Editing a minibinder against shikimate kinase

The target is shikimate kinase: MHQPKDLLHSNIILVGMMGTGKTTVGTLLADLLQYPLVDIDAVIAESEGMSVQDIFASKGELYFRELESQMLAKVLEQKGQIVSTGGGSVLRDTNCQLMTNKGLVVCLTADIDHIVQRVGGDDNRPLLAGDTYERVSSIMEQRKHAYEFAHVTVDTSLLNPDEVATHVLTRYRVQAF

The starting design: SEEELARELDEAFEEESGNDEEALFRVLAKIARRVSRGISRALLRVVVRYLLGEIENFEELIEALREAIRRQ

The predicted pose of the binder on its target:
Amino acid sequence: MHQPKDLLHSNIILVGMMGTGKTTVGTLLADLLQYPLVDIDAVIAESEGMSVQDIFASKGELYFRELESQMLAKVLEQKGQIVSTGGGSVLRDTNCQLMTNKGLVVCLTADIDHIVQRVGGDDNRPLLAGDTYERVSSIMEQRKHAYEFAHVTVDTSLLNPDEVATHVLTRYRVQAF
Amino acid sequence: SEEELARELDEAFEEESGNDEEALFRVLAKIARRVSRGISRALLRVVVRYLLGEIENFEELIEALREAIRRQ
Repeated sequence: MHQPKDLLHSNIILVGMMGTGKTTVGTLLADLLQYPLVDIDAVIAESEGMSVQDIFASKGELYFRELESQMLAKVLEQKGQIVSTGGGSVLRDTNCQLMTNKGLVVCLTADIDHIVQRVGGDDNRPLLAGDTYERVSSIMEQRKHAYEFAHVTVDTSLLNPDEVATHVLTRYRVQAF
Repeated sequence: SEEELARELDEAFEEESGNDEEALFRVLAKIARRVSRGISRALLRVVVRYLLGEIENFEELIEALREAIRRQ
């Protein structure tokens, strides 16, 4: 009999493109498990005193990616958290290796129409300025293999958040035992 | 109805006599599609108590799930 306490110390790390439901699912999982929800983008923005959009515009993407890697490493020193990551956090292999070593990595996916509907008109996401459909399509193509390292992938197009949480908790249970 | 949901859980318990927790979770996912968010969340909280060791065995898990349905 494996002890649930080893499972209790694992993080659940949410990866995936914007608009796939990471915040909704993450909030639900945090409430269910009574784990803190840590949004890496939000922690970066708070630390820098400016929005992620403003960081990109004033300091550039490479500057942001360094902050992202540093913050991810710092946050993942702790256990028992739901960690929501920015969609581009997986573009650096060392981030991916760290995540798989520090918790259950869950990729949330959705079809393009659901993503566009959920993110339409959100100027606080700097990679989506302009024609939203074309921007999302381009990012999806660039990142079509970027999330393949995840332990589990859940398509949120056809599942409500409770169904998604059930699938995540199933894998959280199985991985620990 | 509450009786139908309780019956589905009882059937999953009978299937789980071989320690197949995955079958129970599959039933819970199907139930989550068919019930209110309140019922779905109550059931998931019970599952989490089981995962955290607050509910020690499978029979207690099933009874706690039945109670959660009754309280809704």

All structures and outcomes here are computed predictions, and none has been tested at the bench.

The first step makes R41H and V48L in the binder's third helix, and predicted affinity is much lower. In the starting design, R41 lies against target L28 and forms a salt bridge with target D162, while V48 sits on target L32 and L33. Histidine is shorter and mostly uncharged, and leucine needs more room than valine, so either could upset the fit. The variant cannot be placed reliably, and the starting design remains the template for further edits.

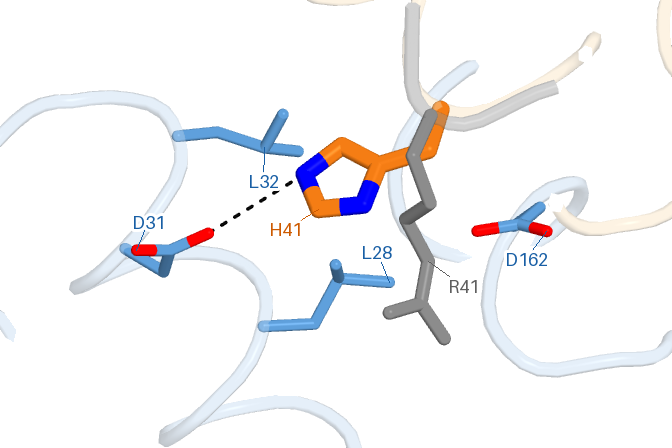
R41H with target L28, D31, L32 and D162; in the close-ups the old side chain is gray, the new one orange and target residues blue. Each close-up shows one of several predicted models, with close polar atoms joined by dashes; the discussion ignores those that don't recur across predictions.

With A29L and R37S, predicted affinity is higher. In the second helix, A29 rested on target T166, and the longer leucine covers H167 as well. In the third, R37 only grazed target D162, whereas the serine hydrogen bonds to it. Binder V48 also reaches target L169. These gains seem to outweigh the losses: binder A32 gives up its backbone hydrogen bond to target N160 and its contact with D162, and binder S40 no longer hydrogen bonds to D162. Both edits enter the template, though their contributions cannot be separated.

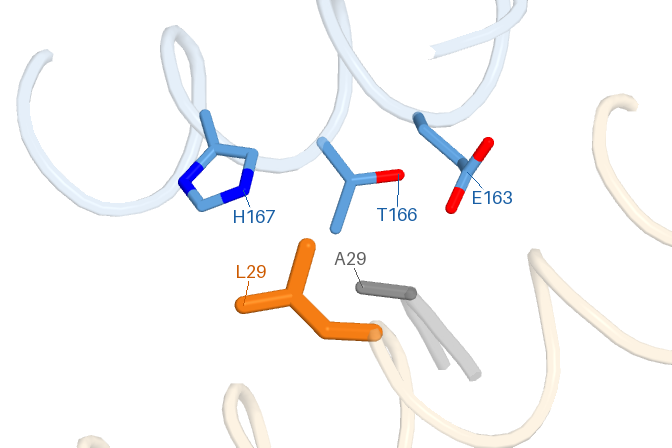
A29L with target E163, T166 and H167.

I39T and L52R together give lower predicted affinity. Binder position 39 has no consistent contact as either residue. L52 only brushed target Y35, and the arginine finds a hydrogen bond to the backbone of target L33. However, binder V48 and L51 both come off target L169. That lost hydrophobic contact may be the cost, or threonine may weaken the binder's own helix. The template is unchanged.

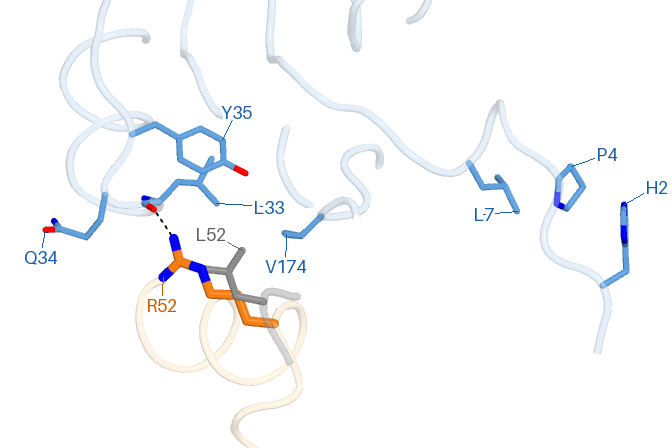
L52R with target residues including L33, Q34 and Y35.

Next come L51E and L52I, and predicted affinity is far lower. Binder L51 lay on target L169; the glutamate instead lies along target R173 and pairs with its charge. I52 contacts target L8, in place of the faint touch on Y35. A solvent-exposed salt bridge is probably a poor exchange for leucine against leucine, and the pair is dropped.

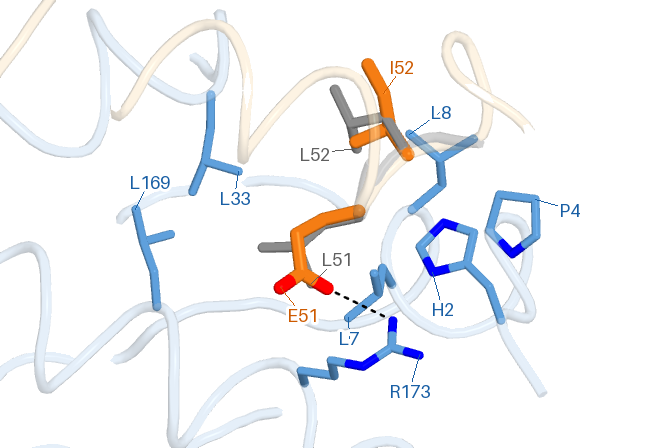
L51E and L52I with target residues including L8, L169 and R173.

L29H with R33E also leaves predicted affinity much lower. The histidine keeps target H167 but loses T166. Binder R33 lay against target E163 and formed a salt bridge with it, while the glutamate hardly reaches it. Putting an acid opposite an acid is a likely penalty, on top of the reduced packing at position 29.

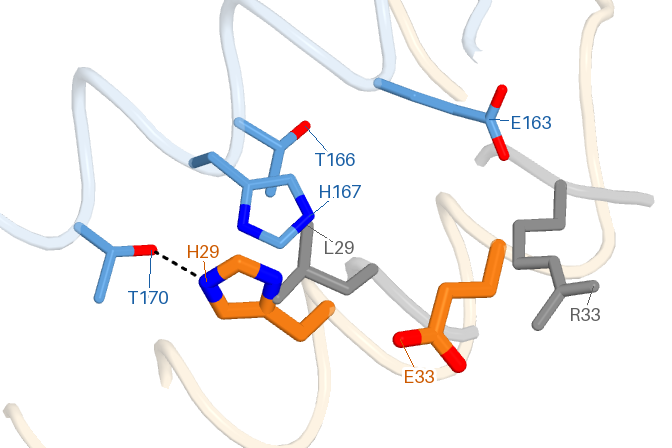
L29H and R33E with target E163, T166, H167 and T170.

For S37L and L52V, predicted affinity is sharply lower. Leucine has no hydroxyl to offer target D162, so the hydrogen bond from binder position 37 fades to a marginal contact. V52 settles on target L8 and the binder shifts, with its R41 and L44 now against D162 and its V48 off target L169. The lost hydrogen bond and the slip may both contribute.

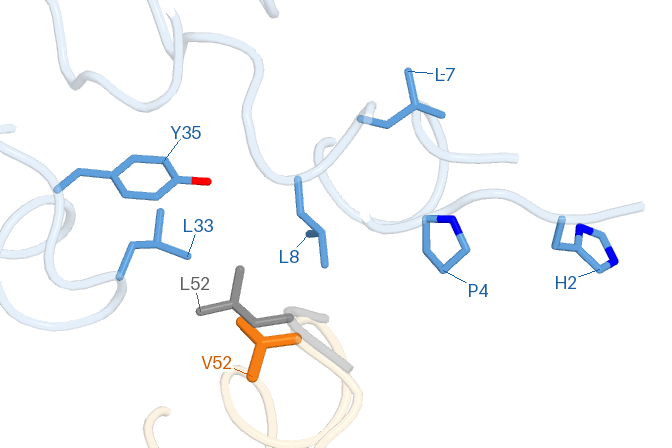
L52V with target residues including L8, L33 and Y35.

The following step pairs E21R with R45P, and predicted affinity is much lower. Binder E21 had a salt bridge to target R173. The arginine hydrogen bonds to the backbone of target Y172 and lies on R173 and F177, but brings two positive charges together. P45 keeps the contact with target L32 while losing the salt bridge R45 made to target D31, and proline is likely to strain the helix. Binder R33 also lets go of target E163, and S37 loses its hydrogen bond to D162.

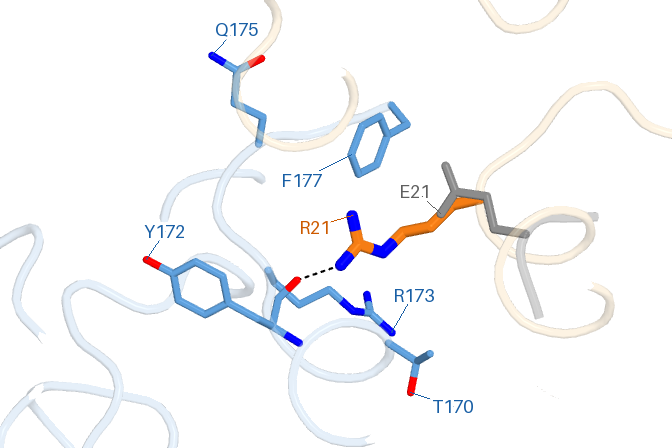
E21R with target residues including Y172, R173 and F177.

Predicted affinity is far lower with R41E and Y50L, and the binder docks differently. E41 has left target L28 and D162 and only skims target R135 and I139. Binder Y50 had no regular partner, whereas L50 meets target M18. Repulsion from D162 could plausibly drive the move, although the tyrosine may also matter to the binder's fold.

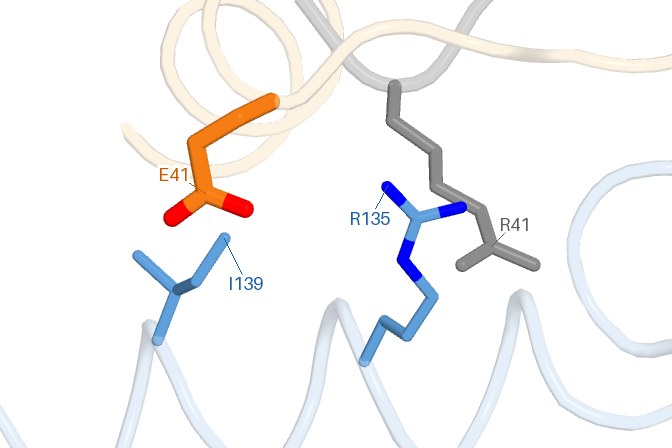
R41E with target R135 and I139, the old binder laid onto the new pose.

S40A and L51D give a much lower predicted affinity. Binder position 40 rests on target D162 as either residue. The aspartate leaves target L169 for a salt bridge with R173 and contacts with target K5, including a hydrogen bond between backbones. Binder Y50 picks up target H2, but V48 loses target L32 and L169. As with glutamate at 51, new polar contacts appear not to repay the hydrophobic ones lost.

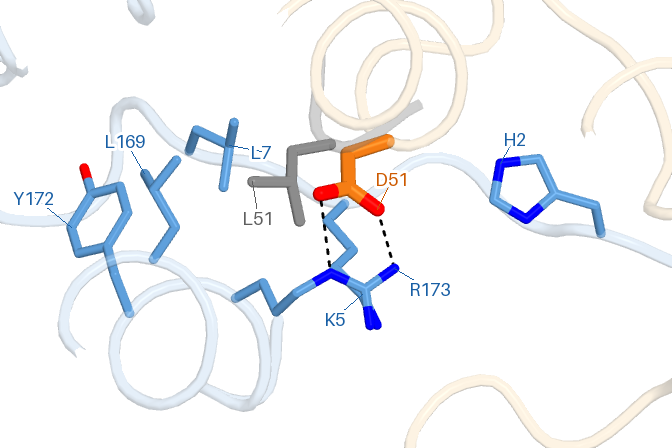
L51D with target residues including K5, L169 and R173.

When L44Y and G53Q are made, predicted affinity is far lower. Binder L44 sat between target L32 and T166. The tyrosine keeps T166 but trades L32 for the acidic D162 and E163, and Q53, in a loop where glycine had no lasting contact, reaches target F177. The binder shifts, its F25, L29 and R33 losing target T170, H167 and E163 respectively. The ring may simply be too large for the space leucine filled.

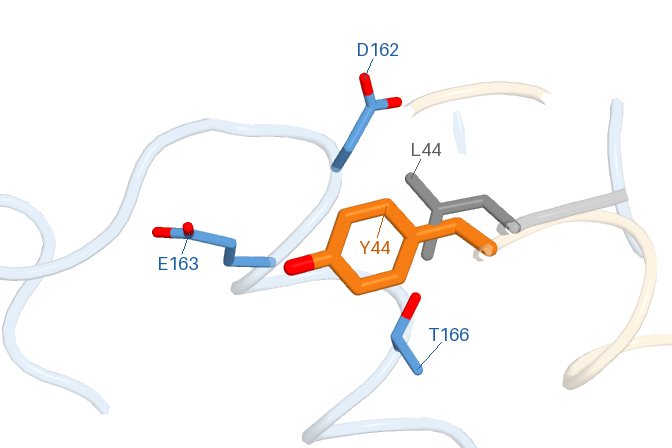
L44Y with target D162, E163 and T166, the old binder laid onto the new pose.

With F25V and R33L, predicted affinity is again much lower. Binder F25 lay on target T170, and the smaller valine holds no consistent contact. The leucine at 33 spreads over target D162, E163 and T166 but cannot form a salt bridge. The binder moves, its L29 leaving target H167 and its S37 and S40 losing their hold on D162. Lost bulk and lost charge are both reasonable explanations.

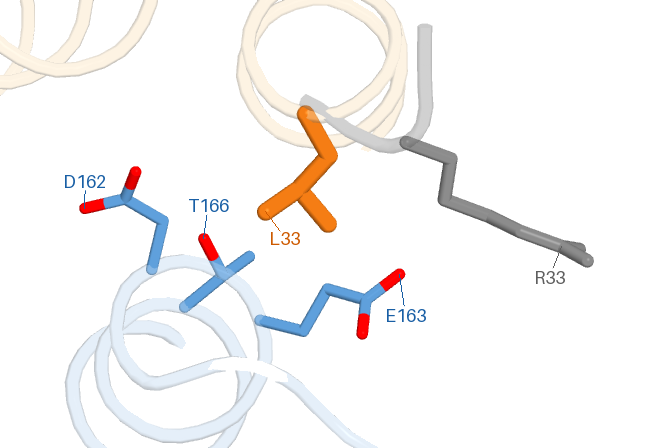
R33L with target D162, E163 and T166, the old binder laid onto the new pose.

Y50L combined with L51M makes predicted affinity far lower. In the template, binder L51 contacts target L169 and Y50 has no regular partner. The variant has no dependable placement, and the contacts do not explain so large an effect from edits that keep both positions hydrophobic.

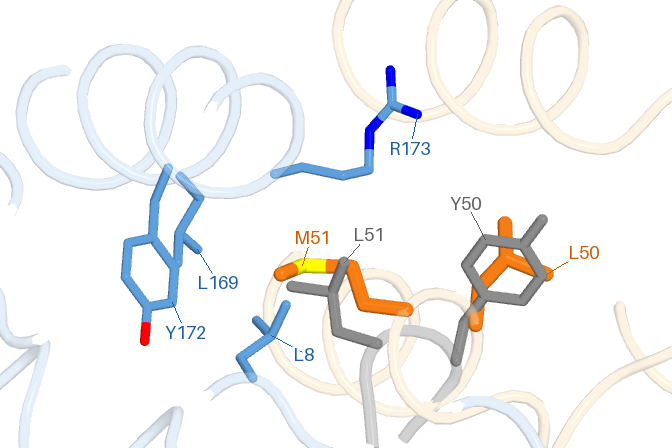
L51M and Y50L with target L8, L169, Y172 and R173.

The step with R33L and Y50Q yields much lower predicted affinity, also without a reliable placement. Leucine removes the charge that paired with target E163, and glutamine replaces a ring with no stable target contact. Every variant lacking Y50 has fared poorly, which could reflect a role within the binder, but each also changes an interface residue.

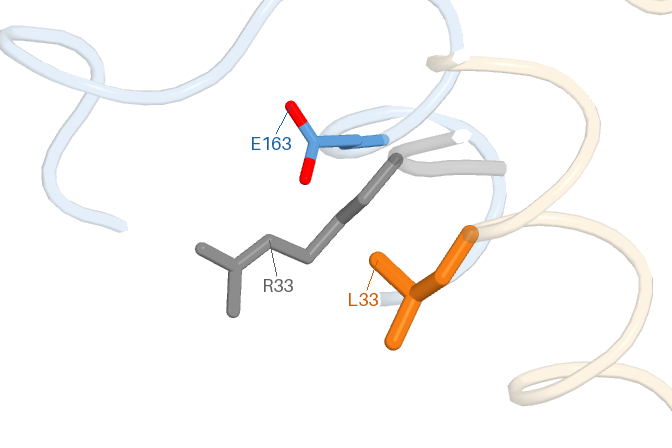
R33L with target E163, the variant laid onto the template's pose.

After L29Q and S37R, predicted affinity is far lower. The glutamine keeps target T166 and H167 and even adds a hydrogen bond to T170. The restored arginine only grazes target D162, where serine had a hydrogen bond. That loss, or the cost of partly burying a polar amide at 29, may outweigh the added contacts.

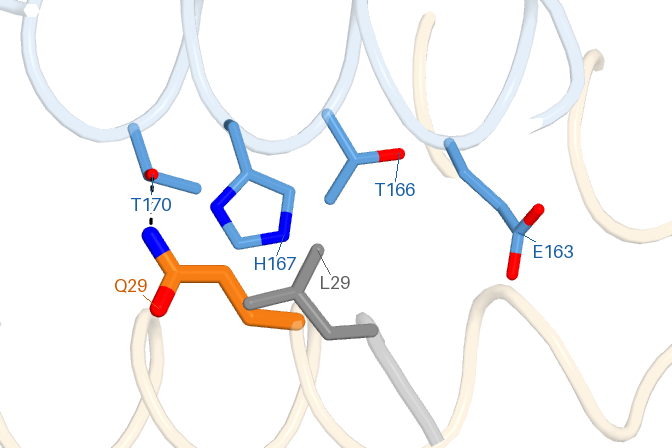
L29Q with target E163, T166, H167 and T170.

R45H and L52S bring a much lower predicted affinity. The histidine stays on target L32 but loses the salt bridge to D31. S52 makes only a glancing contact with target L8, where L52 brushed Y35, and binder V48 loses target L169. As with proline at 45, keeping L32 without the charge pair seems insufficient.

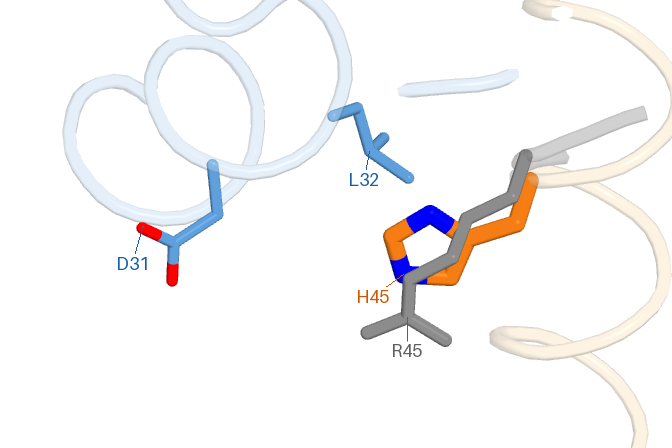
R45H with target D31 and L32.

With L28Y and R41N in the binder, predicted affinity is far lower. Binder L28 scarcely met target T166, while the tyrosine presses on T166 and E163. N41 keeps neither the arginine's contact with target L28 nor its salt bridge to D162. The binder shifts, taking its F25 off target T170 and its L29 off T166 and H167. The ring may act as a wedge just as the anchor at 41 is removed. The template still carries only A29L and R37S.

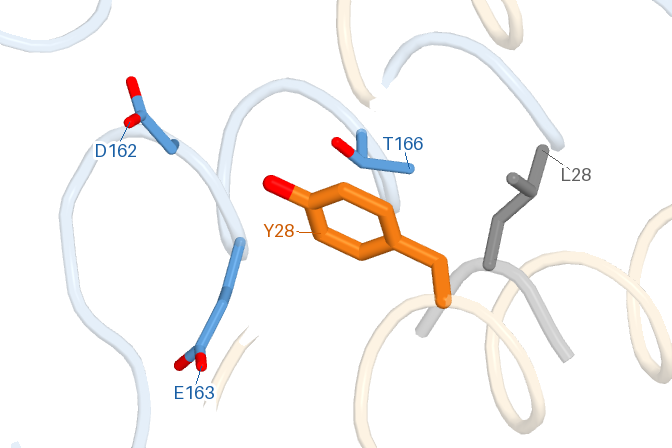
Binder L28Y with target D162, E163 and T166.

A32V and L52R are then made, and predicted affinity is higher. Binder A32 touched target E163, and valine extends the contact to D162. In place of leucine's faint touch on target Y35, R52 hydrogen bonds to the backbone of target L33 and also lies against that residue. Binder L44 gains target L169. The same arginine accompanied a loss alongside I39T, so its value may depend on its neighbours, and neither edit can take the credit alone. Both join the template.

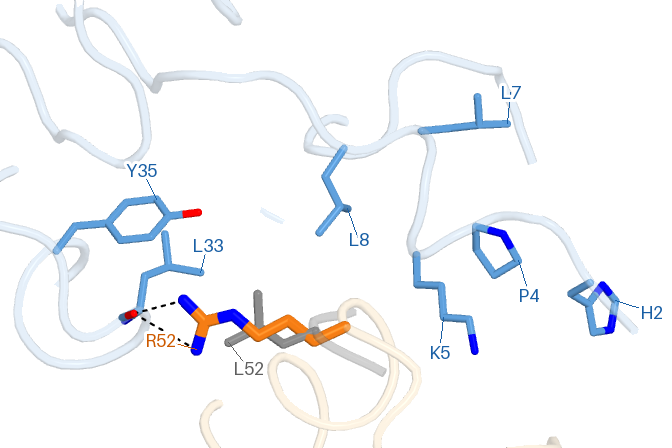
L52R with target residues including L8, L33 and Y35.

This design, carrying A29L, A32V, R37S and L52R, is the best of the run, with a confidently modelled interface and a predicted affinity far higher than at the start.

Its sequence: SEEELARELDEAFEEESGNDEEALFRVLLKIVRRVSSGISRALLRVVVRYLRGEIENFEELIEALREAIRRQ

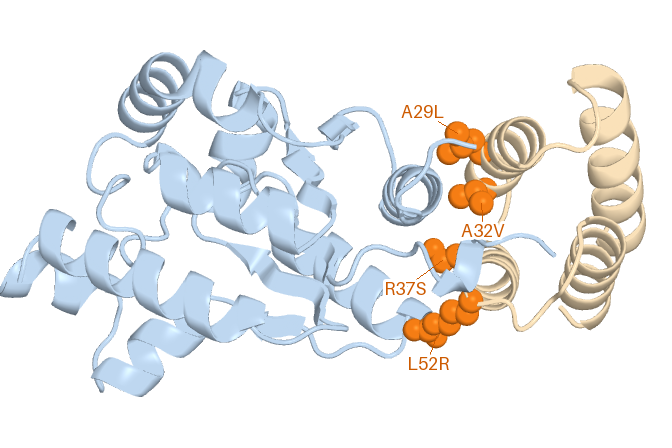
The final complex, with the target pale blue, the binder pale orange and side chains that differ from the start as orange spheres.

The predictions favor two binder helices laid over a hydrophobic patch with charged edges, although paired edits make each preference an inference. Binder L44, V48 and L51 cover target L32, L33 and L169, and suit medium-sized aliphatic side chains. Along the target helix bearing T166, H167 and T170, the favored residues are an aromatic at binder position 25 and leucine at 29, with a compact valine at 32 against target D162 and E163.

At the edges, the predictions favor binder arginines at 33, 41 and 45 facing target E163, D162 and D31, and glutamate at 21 facing target R173. Small hydroxyl side chains at binder 37 and 40 sit by D162, and arginine at 52 can reach the backbone of target L33. They argue against reversing those charges, putting acids at 51 or polar residues at 29, crowding 28 or 44 with tyrosine, placing proline in the third helix, and assuming Y50 is free to change.